Biochemist: The target is peroxynitrite isomerase Rv2717c from Arabidopsis thaliana: MNQLQQLQNPGESPPVHPFVAPLSYLLGTWRGQGEGEYPTIPSFRYGEEIRFSHSGKPVIAYTQKTWKLESGAPMHAESGYFRPRPDGSIEVVIAQSTGLVEVQKGTYNVDEQSIKLKSDLVGNASKVKEISREFELVDGKLSYVVRMSTTTNPLQPHLKAILDKL

The starting nanobody, numbered sequentially along its chain, is: EVKLVESGGGLVQPGGSLRLSCAASGFTFSDYFSGWYRQTPGKQRDLVADISYGGITDYGDSVKGRFTISRDNTKNTVYLQMNSLKPEDTAVYYCAAFNYSFGAIAYWGQGTQVTVSS

Predicted complex (target, then binder):
Amino acid sequence: MNQLQQLQNPGESPPVHPFVAPLSYLLGTWRGQGEGEYPTIPSFRYGEEIRFSHSGKPVIAYTQKTWKLESGAPMHAESGYFRPRPDGSIEVVIAQSTGLVEVQKGTYNVDEQSIKLKSDLVGNASKVKEISREFELVDGKLSYVVRMSTTTNPLQPHLKAILDKL
Amino acid sequence: EVKLVESGGGLVQPGGSLRLSCAASGFTFSDYFSGWYRQTPGKQRDLVADISYGGITDYGDSVKGRFTISRDNTKNTVYLQMNSLKPEDTAVYYCAAFNYSFGAIAYWGQGTQVTVSS
Repeated sequence: MNQLQQLQNPGESPPVHPFVAPLSYLLGTWRGQGEGEYPTIPSFRYGEEIRFSHSGKPVIAYTQKTWKLESGAPMHAESGYFRPRPDGSIEVVIAQSTGLVEVQKGTYNVDEQSIKLKSDLVGNASKVKEISREFELVDGKLSYVVRMSTTTNPLQPHLKAILDKL
Repeated sequence: EVKLVESGGGLVQPGGSLRLSCAASGFTFSDYFSGWYRQTPGKQRDLVADISYGGITDYGDSVKGRFTISRDNTKNTVYLQMNSLKPEDTAVYYCAAFNYSFGAIAYWGQGTQVTVSS
């Protein structure tokens, strides 16, 4: 009976689920800039927007897009779900616009405001073997580093960015 | 088989013009950024110009106003019109197609020499 009084129309912002609450600082829209590099490509910079949202379930919806800083031309997009658990473990599933899929597993730390992920599965990938992703809130800004390995290159930094909350 | 084949390079006097073409095959060209990079001996490849699949362009600072990139997705071709050429534009020009996602999905041509000398 009492739980029905908390239900709202579908798609409205219900109360944050207890499993999501420790990561509620992520919720909202973030925008900033990043850089990419790797031995097989020229270095580049990009604009980025990340959105974290929830439906009241024990998951955070994640969407991301990037663009060329100089022109605004769309570059990359991905989406997925962050699935934290109370013991500090977290699973993240991601679909990239290229068709590459990731199952990421790792931990979050409430005091550090960080999430550290290592790929358990990289699917629909030609040469990519492993992807790691680390997120951290530093001075109110969301920072990340993505590391990648391929059939010919060991795990090393590929993308990094710093974003402000809108 | 993925191929990017450049043409249109050569020797030209300062102030002159060249038009480079790059024909792509073996992949869905319309899904990629495409463009031109150049390299002089002892240096890394520098961006000259690129163009999104939707026609949005970017240029390196040293070529803005002199070079124009365009693409024809029905012919799987990217073009670079180079005007007001200077000796410092002398380089090997590489056609490229990039997917700015993971997987190191970058295709390169073999390059074409552009030489600007008086």

Every structure and binding effect discussed here is a computational prediction, not a measurement.

The first candidate changes the binder's F to M at position 33 and Y to V at 100. In CDR1, F33 rests against target K68, A73, P74 and M75; in CDR3, Y100 meets target F44 and M75. Stronger binder, weaker binder, or no change?

Structural biologist: A far weaker binder, as predicted, so the starting design remains the incumbent. No reliable bound arrangement emerges. Losing two aromatic rings may remove important packing, though neither edit can be blamed alone.

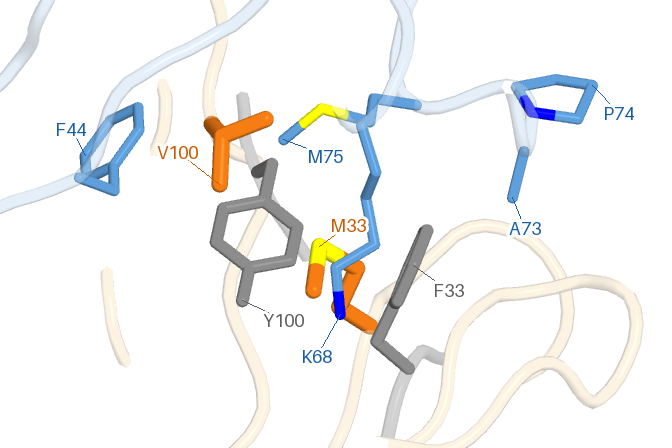
Y to V at 100 and F to M at 33 near target F44, K68 and M75, with old side chains gray, new ones orange and target residues blue. Each close-up shows one of several predicted models, with close polar atoms joined by dashes; the text counts only contacts that most of the models share.

Biochemist: Take F to Y at position 33, with those same neighbours, and N to Q at 99, which grazes target T98. What is the consequence?

Structural biologist: Improvement, though the predicted gain is slight, and both edits carry forward. Binder Y33 lies against target K68 and P74 and hydrogen bonds to the P74 backbone, while the longer Q99 settles against target T98. The added hydroxyl and the extra reach could each help.

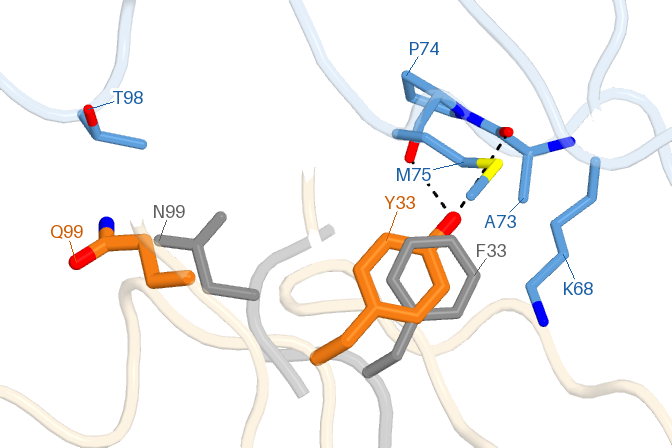
F to Y at 33 and N to Q at 99 beside target K68, P74 and T98.

Biochemist: What is the net effect of S to W at position 101 and A to W at 106? The serine's backbone hydrogen bonds to target H158, and the alanine brushes target I41.

Structural biologist: No net effect is predicted, so the incumbent stays. Binder W101 reaches target Y46, T66, H76 and L159, and binder W106 covers target I41 and P42. However, the binder shifts and trades contacts elsewhere, which may cancel the benefit of the added bulk.

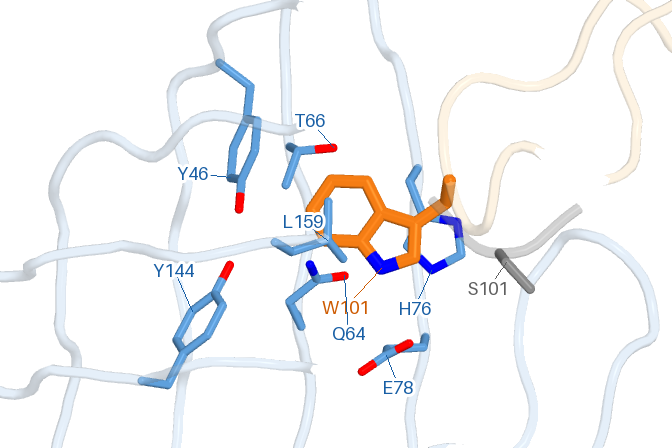
S to W at 101 among target Y46, T66, H76 and L159.

Biochemist: Imagine Y to F at position 33 and S to P at 101. The tyrosine contacts target K68 and P74, the serine target H158. How would affinity compare?

Structural biologist: Computed affinity is comparable, and neither edit is kept. Binder P101 retains the backbone bond to target H158 and adds packing with H76 and L159. Binder F33 meets target M75 but cannot make the hydroxyl bond, so gains and losses may balance.

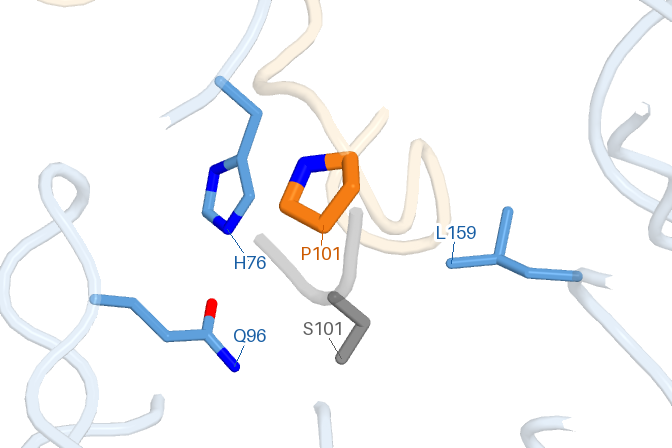
S to P at 101 near target H76, Q96 and L159, with the old binder overlaid on the new pose.

Biochemist: Does the binder attach better after Y to K at position 100 and A to E at 104? In the incumbent, that tyrosine has no consistent target contact, and the alanine sits against target H158.

Structural biologist: No, it is predicted to attach far less well, and the incumbent stands. Without a dependable pose, contacts cannot explain this. Burying two new charges without suitable partners is one possible cost.

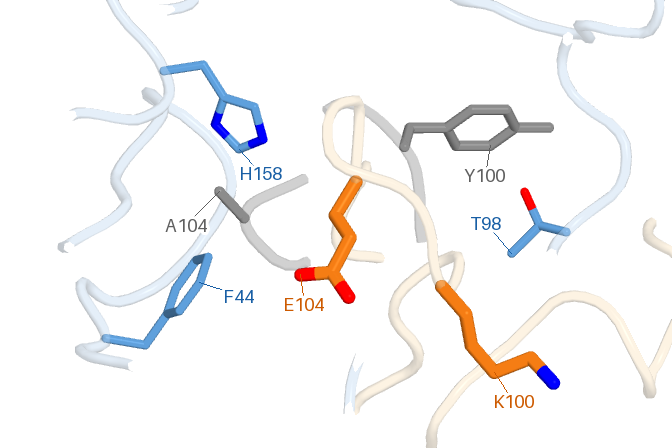
Y to K at 100 and A to E at 104 near target F44, T98 and H158, with the old binder overlaid on the new pose.

Biochemist: Next are S to K at position 101, beside target H158, and F to Q at 102, whose ring contacts target H76, E78, R133, V146 and L159. Enhancing, neutral, or detrimental?

Structural biologist: Detrimental in the prediction, so both are dropped. Binder K101 forms a salt bridge with target E78 but approaches the positive R133, while binder Q102 moves to target L100 and V128. Repulsion and lost hydrophobic packing plausibly outweigh the bridge.

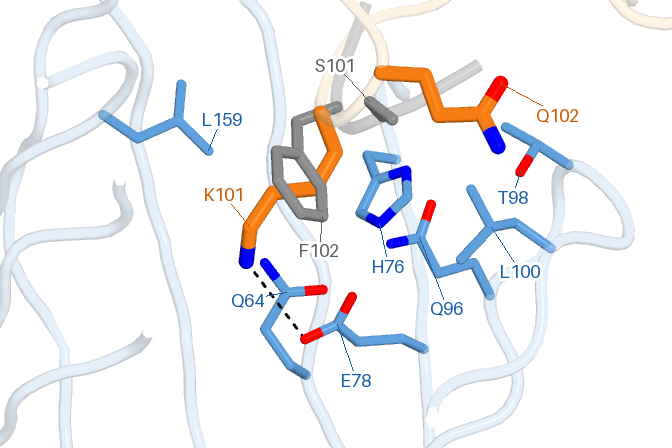
S to K at 101 and F to Q at 102 among target H76, E78, L100 and L159.

Biochemist: Pair Y to F at position 33 with S to L at 101, replacing the residues bonded to target P74 and H158. Stronger, weaker, or unchanged?

Structural biologist: Predicted binding is unchanged, as is the incumbent. Binder L101 nestles among target F44, Y46, T66, H76 and L159, while binder F33 keeps packing but loses its hydrogen bond. The leucine may merely offset that loss.

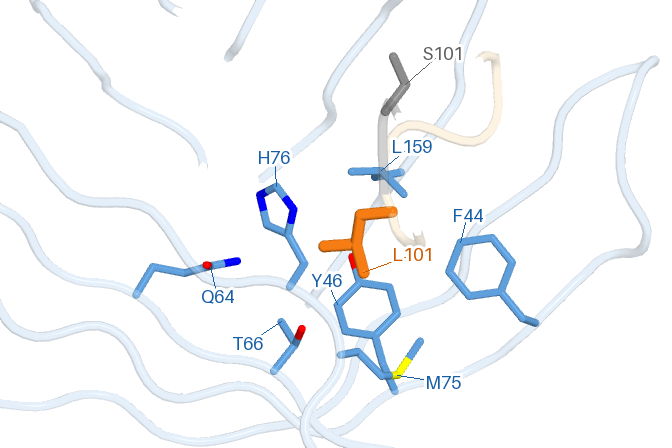
S to L at 101 among target F44, Y46, H76 and L159, with the old binder overlaid on the new pose.

Biochemist: Now combine Y to F at position 33, beside target K68 and P74, with Y to L at 100, which lacks a steady partner. One word?

Structural biologist: Decline, by prediction, and neither is retained. Both new side chains touch target M75, but the bond to the P74 backbone is gone. Phenylalanine at 33 is tolerated in other pairings, so suspicion falls on losing binder Y100, although that edit is not isolated.

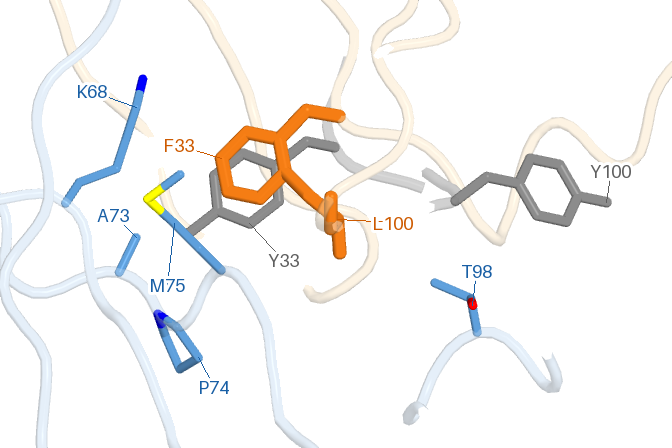
Y to F at 33 and Y to L at 100 near target K68, P74 and M75.

Biochemist: What is the net effect of Q to N at position 99, which leans on target T98, and S to P at 101, bonded to target H158?

Structural biologist: A net loss in predicted binding, so the incumbent holds. Binder N99 scarcely reaches target T98, and binder P101 meets target H76 and T98 without the H158 bond. Either the shorter reach or the missing bond could contribute.

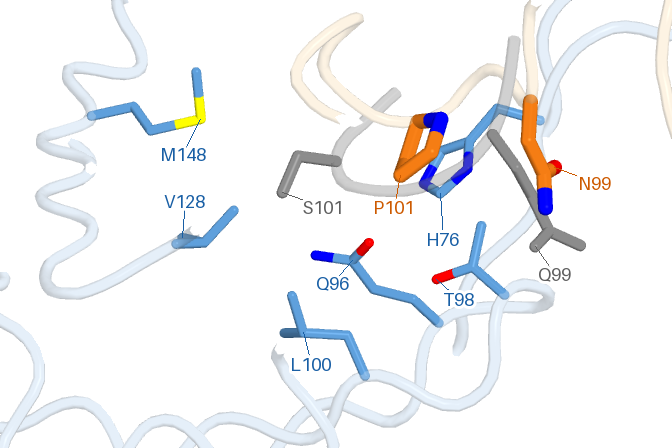
S to P at 101 and Q to N at 99 near target H76, Q96 and T98.

Biochemist: Suppose the edits are S to G at position 101 and F to P at 102. The serine bonds to target H158, and the phenylalanine contacts target H76, E78, R133, V146 and L159. How does affinity compare?

Structural biologist: Predicted affinity is far higher, and this becomes the incumbent. Binder G101 preserves the bond to target H158. Binder P102 fits against target H76, I131, R133, V146 and L159, and its backbone hydrogen bonds to target Q96. Glycine permits unusual backbone angles while proline restricts them, so together they may shape a turn that suits this surface.

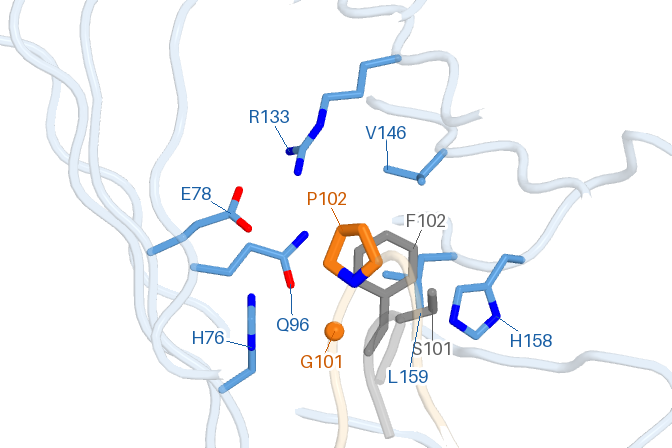
F to P at 102 and S to G at 101 near target H76, Q96, R133 and H158, with the old binder overlaid on the new pose.

Biochemist: Does it attach better with A to G at both positions 104 and 106? The first alanine skims target I41, M148 and H158, the second target T40 and I41.

Structural biologist: No, modelled binding is about as before, and the alanines stay. The glycines keep the same faint contacts, suggesting that these methyl groups contribute little.

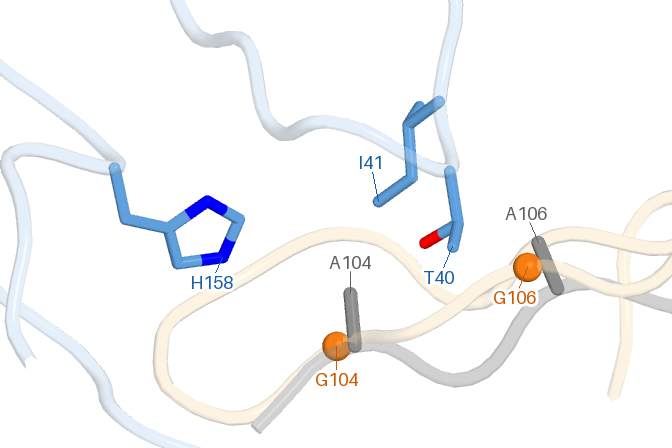
A to G at 104 and 106 beside target T40, I41 and H158.

Biochemist: Classify F to I at position 98, which has no persistent target contact, with A to G at 106, lightly touching target T40 and I41.

Structural biologist: Neutral in the prediction, so neither is adopted. Binder I98 finds no steady partner, and G106 only brushes target I41. Both seem peripheral in this candidate.

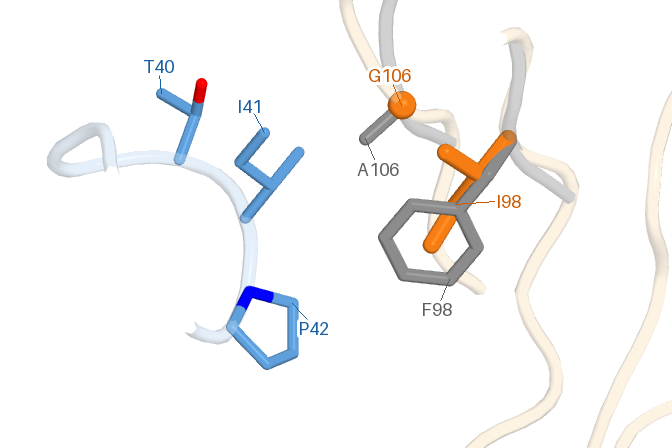
A to G at 106 and F to I at 98 near target T40, I41 and P42.

Biochemist: Take A to G at position 106 again, near target T40 and I41, with F to L at 29, a CDR1 residue without stable target contact. Stronger, weaker, or no change?

Structural biologist: No change is predicted, and the incumbent remains. Neither new residue engages the target steadily, so there is probably little direct contact at stake.

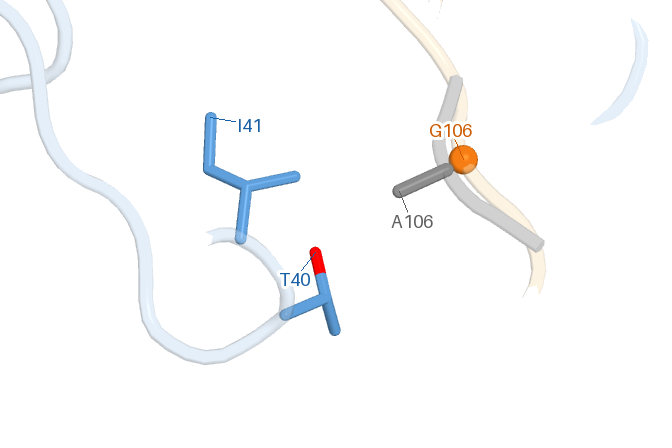
A to G at 106 beside target T40 and I41.

Biochemist: What verdict describes F to L at position 29 together with F to I at 98? Neither phenylalanine holds a steady target contact.

Structural biologist: Improvement, as computed, making this the incumbent. Binder L29 still has no consistent partner, and I98 just grazes target I41 and P42. Binder Y53 gains packing with target M75, but it also does so in the preceding two candidates, where each edit accompanies glycine at 106. The contacts therefore do not explain the gain.

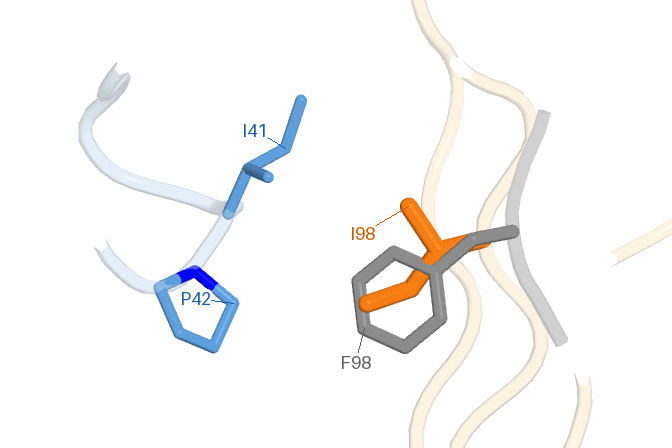
F to I at 98 beside target I41 and P42.

Biochemist: In CDR2, consider Y to F at position 53 and D to Y at 58. The tyrosine touches target M75 and hydrogen bonds to its backbone; the aspartate forms a salt bridge with target K68, near the negative E70. What is the net effect?

Structural biologist: None is predicted, so both are set aside. Binder F53 rests on target P74 and M75, and binder Y58 on target K68 and E70. Added packing and relief of repulsion may compensate for the lost polar bonds.

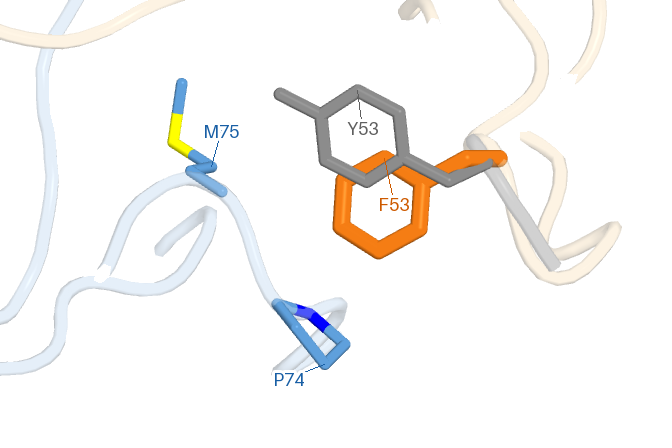
Y to F at 53 beside target P74 and M75.

Biochemist: Picture G to W at position 103 and A to W at 104. The glycine lightly contacts target L100, V128, I131 and M148, the alanine target I41, M148 and H158. How would affinity compare?

Structural biologist: Expected affinity is far lower, and the small residues stay. Binder W103 hydrogen bonds to target Q96 and T98, and binder W104 spreads over target Y38, T40, I41, M148 and H158. Yet binder P102 loses its bond to target Q96 and its packing with I131 and V146. The large rings apparently disturb the proline's seating.

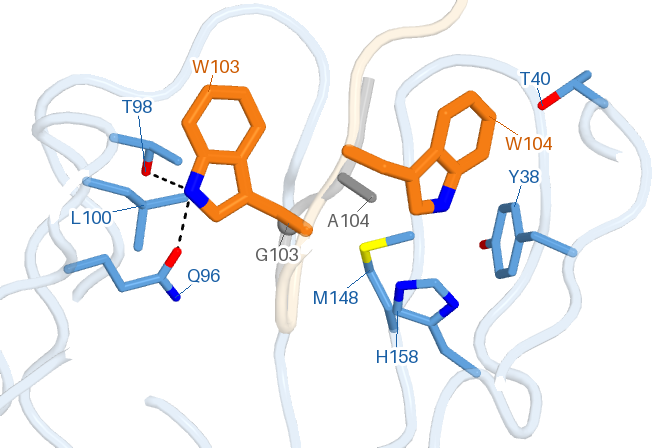
G to W at 103 and A to W at 104 among target Y38, Q96, T98 and M148.

Biochemist: Does it attach better after I to S at position 56 and Q to N at 99? Those residues lie against target A73 and T98, respectively.

Structural biologist: No, it is predicted to attach slightly less well, so the incumbent continues. Binder N99 still meets target T98, but binder S56 only skims target S71 and A73. Losing a small hydrophobic contact may account for the dip.

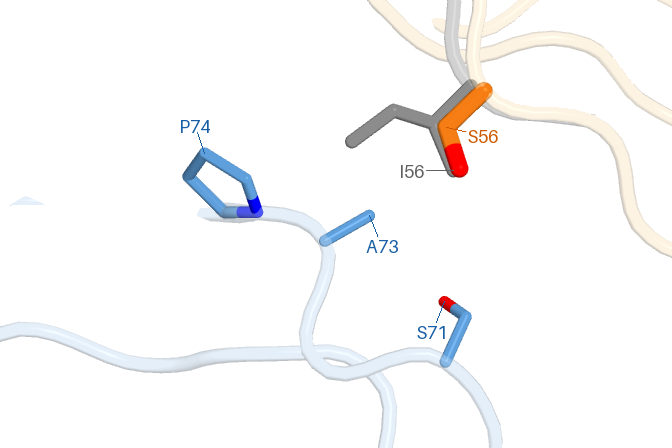
I to S at 56 near target S71, A73 and P74.

Biochemist: Classify S to V at position 52, which brushes target A73, with Y to W at 53, which touches target M75 and bonds to its backbone. Enhancing, neutral, or detrimental?

Structural biologist: Detrimental to predicted affinity, and neither carries forward. Binder V52 makes only glancing contacts, while W53 lies against target P74 and M75 without the hydrogen bond. The earlier candidate with phenylalanine at 53 also lacks that bond yet holds level, so added bulk at either position may matter here.

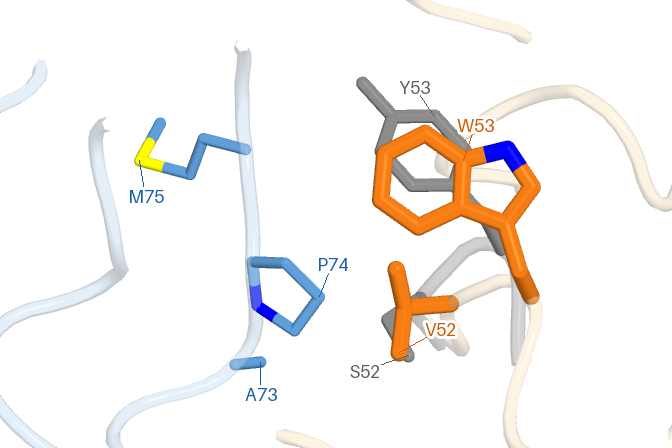
Y to W at 53 and S to V at 52 near target A73, P74 and M75.

Biochemist: Which design is best overall?

Structural biologist: The incumbent carrying L29, Y33, I98, Q99, G101 and P102, predicted to bind far better than the start: EVKLVESGGGLVQPGGSLRLSCAASGFTLSDYYSGWYRQTPGKQRDLVADISYGGITDYGDSVKGRFTISRDNTKNTVYLQMNSLKPEDTAVYYCAAIQYGPGAIAYWGQGTQVTVSS

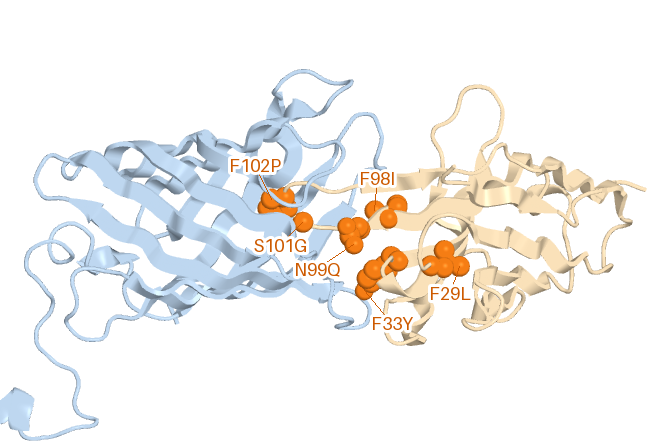
The whole final complex, with the target pale blue, the binder pale orange and side chains that differ from the start as orange spheres.

Biochemist: What does this target want from a binder?

Structural biologist: The predictions favor a compact CDR3 tip. Glycine at 101 and proline at 102 together supply backbone bonds to target H158 and Q96, with the proline against a partly hydrophobic patch including target I131, V146 and L159. Beside them, the favored design keeps small residues at 103 and 104, glutamine at 99 against target T98, and tyrosine at 100 against target F44 and M75.

Along target A73 to M75, it uses tyrosines at 33 and 53, which combine packing with bonds to the backbone, and a hydrophobic isoleucine at 56. Binder D50 and D58 pair with target K68, although 53 and 58 tolerate a joint change to phenylalanine and tyrosine. The binder's framework aromatics Y37 and W108 rest on target P42. Leucine at 29 and isoleucine at 98 are favored as a pair, for unclear reasons.

Because the edits come in pairs, individual blame is uncertain, but the predictions argue against replacing binder Y100, introducing charges around the CDR3 tip, or enlarging 103 and 104 or 52 and 53 together. Here, a loop whose shape fits appears to matter more than additional contacts.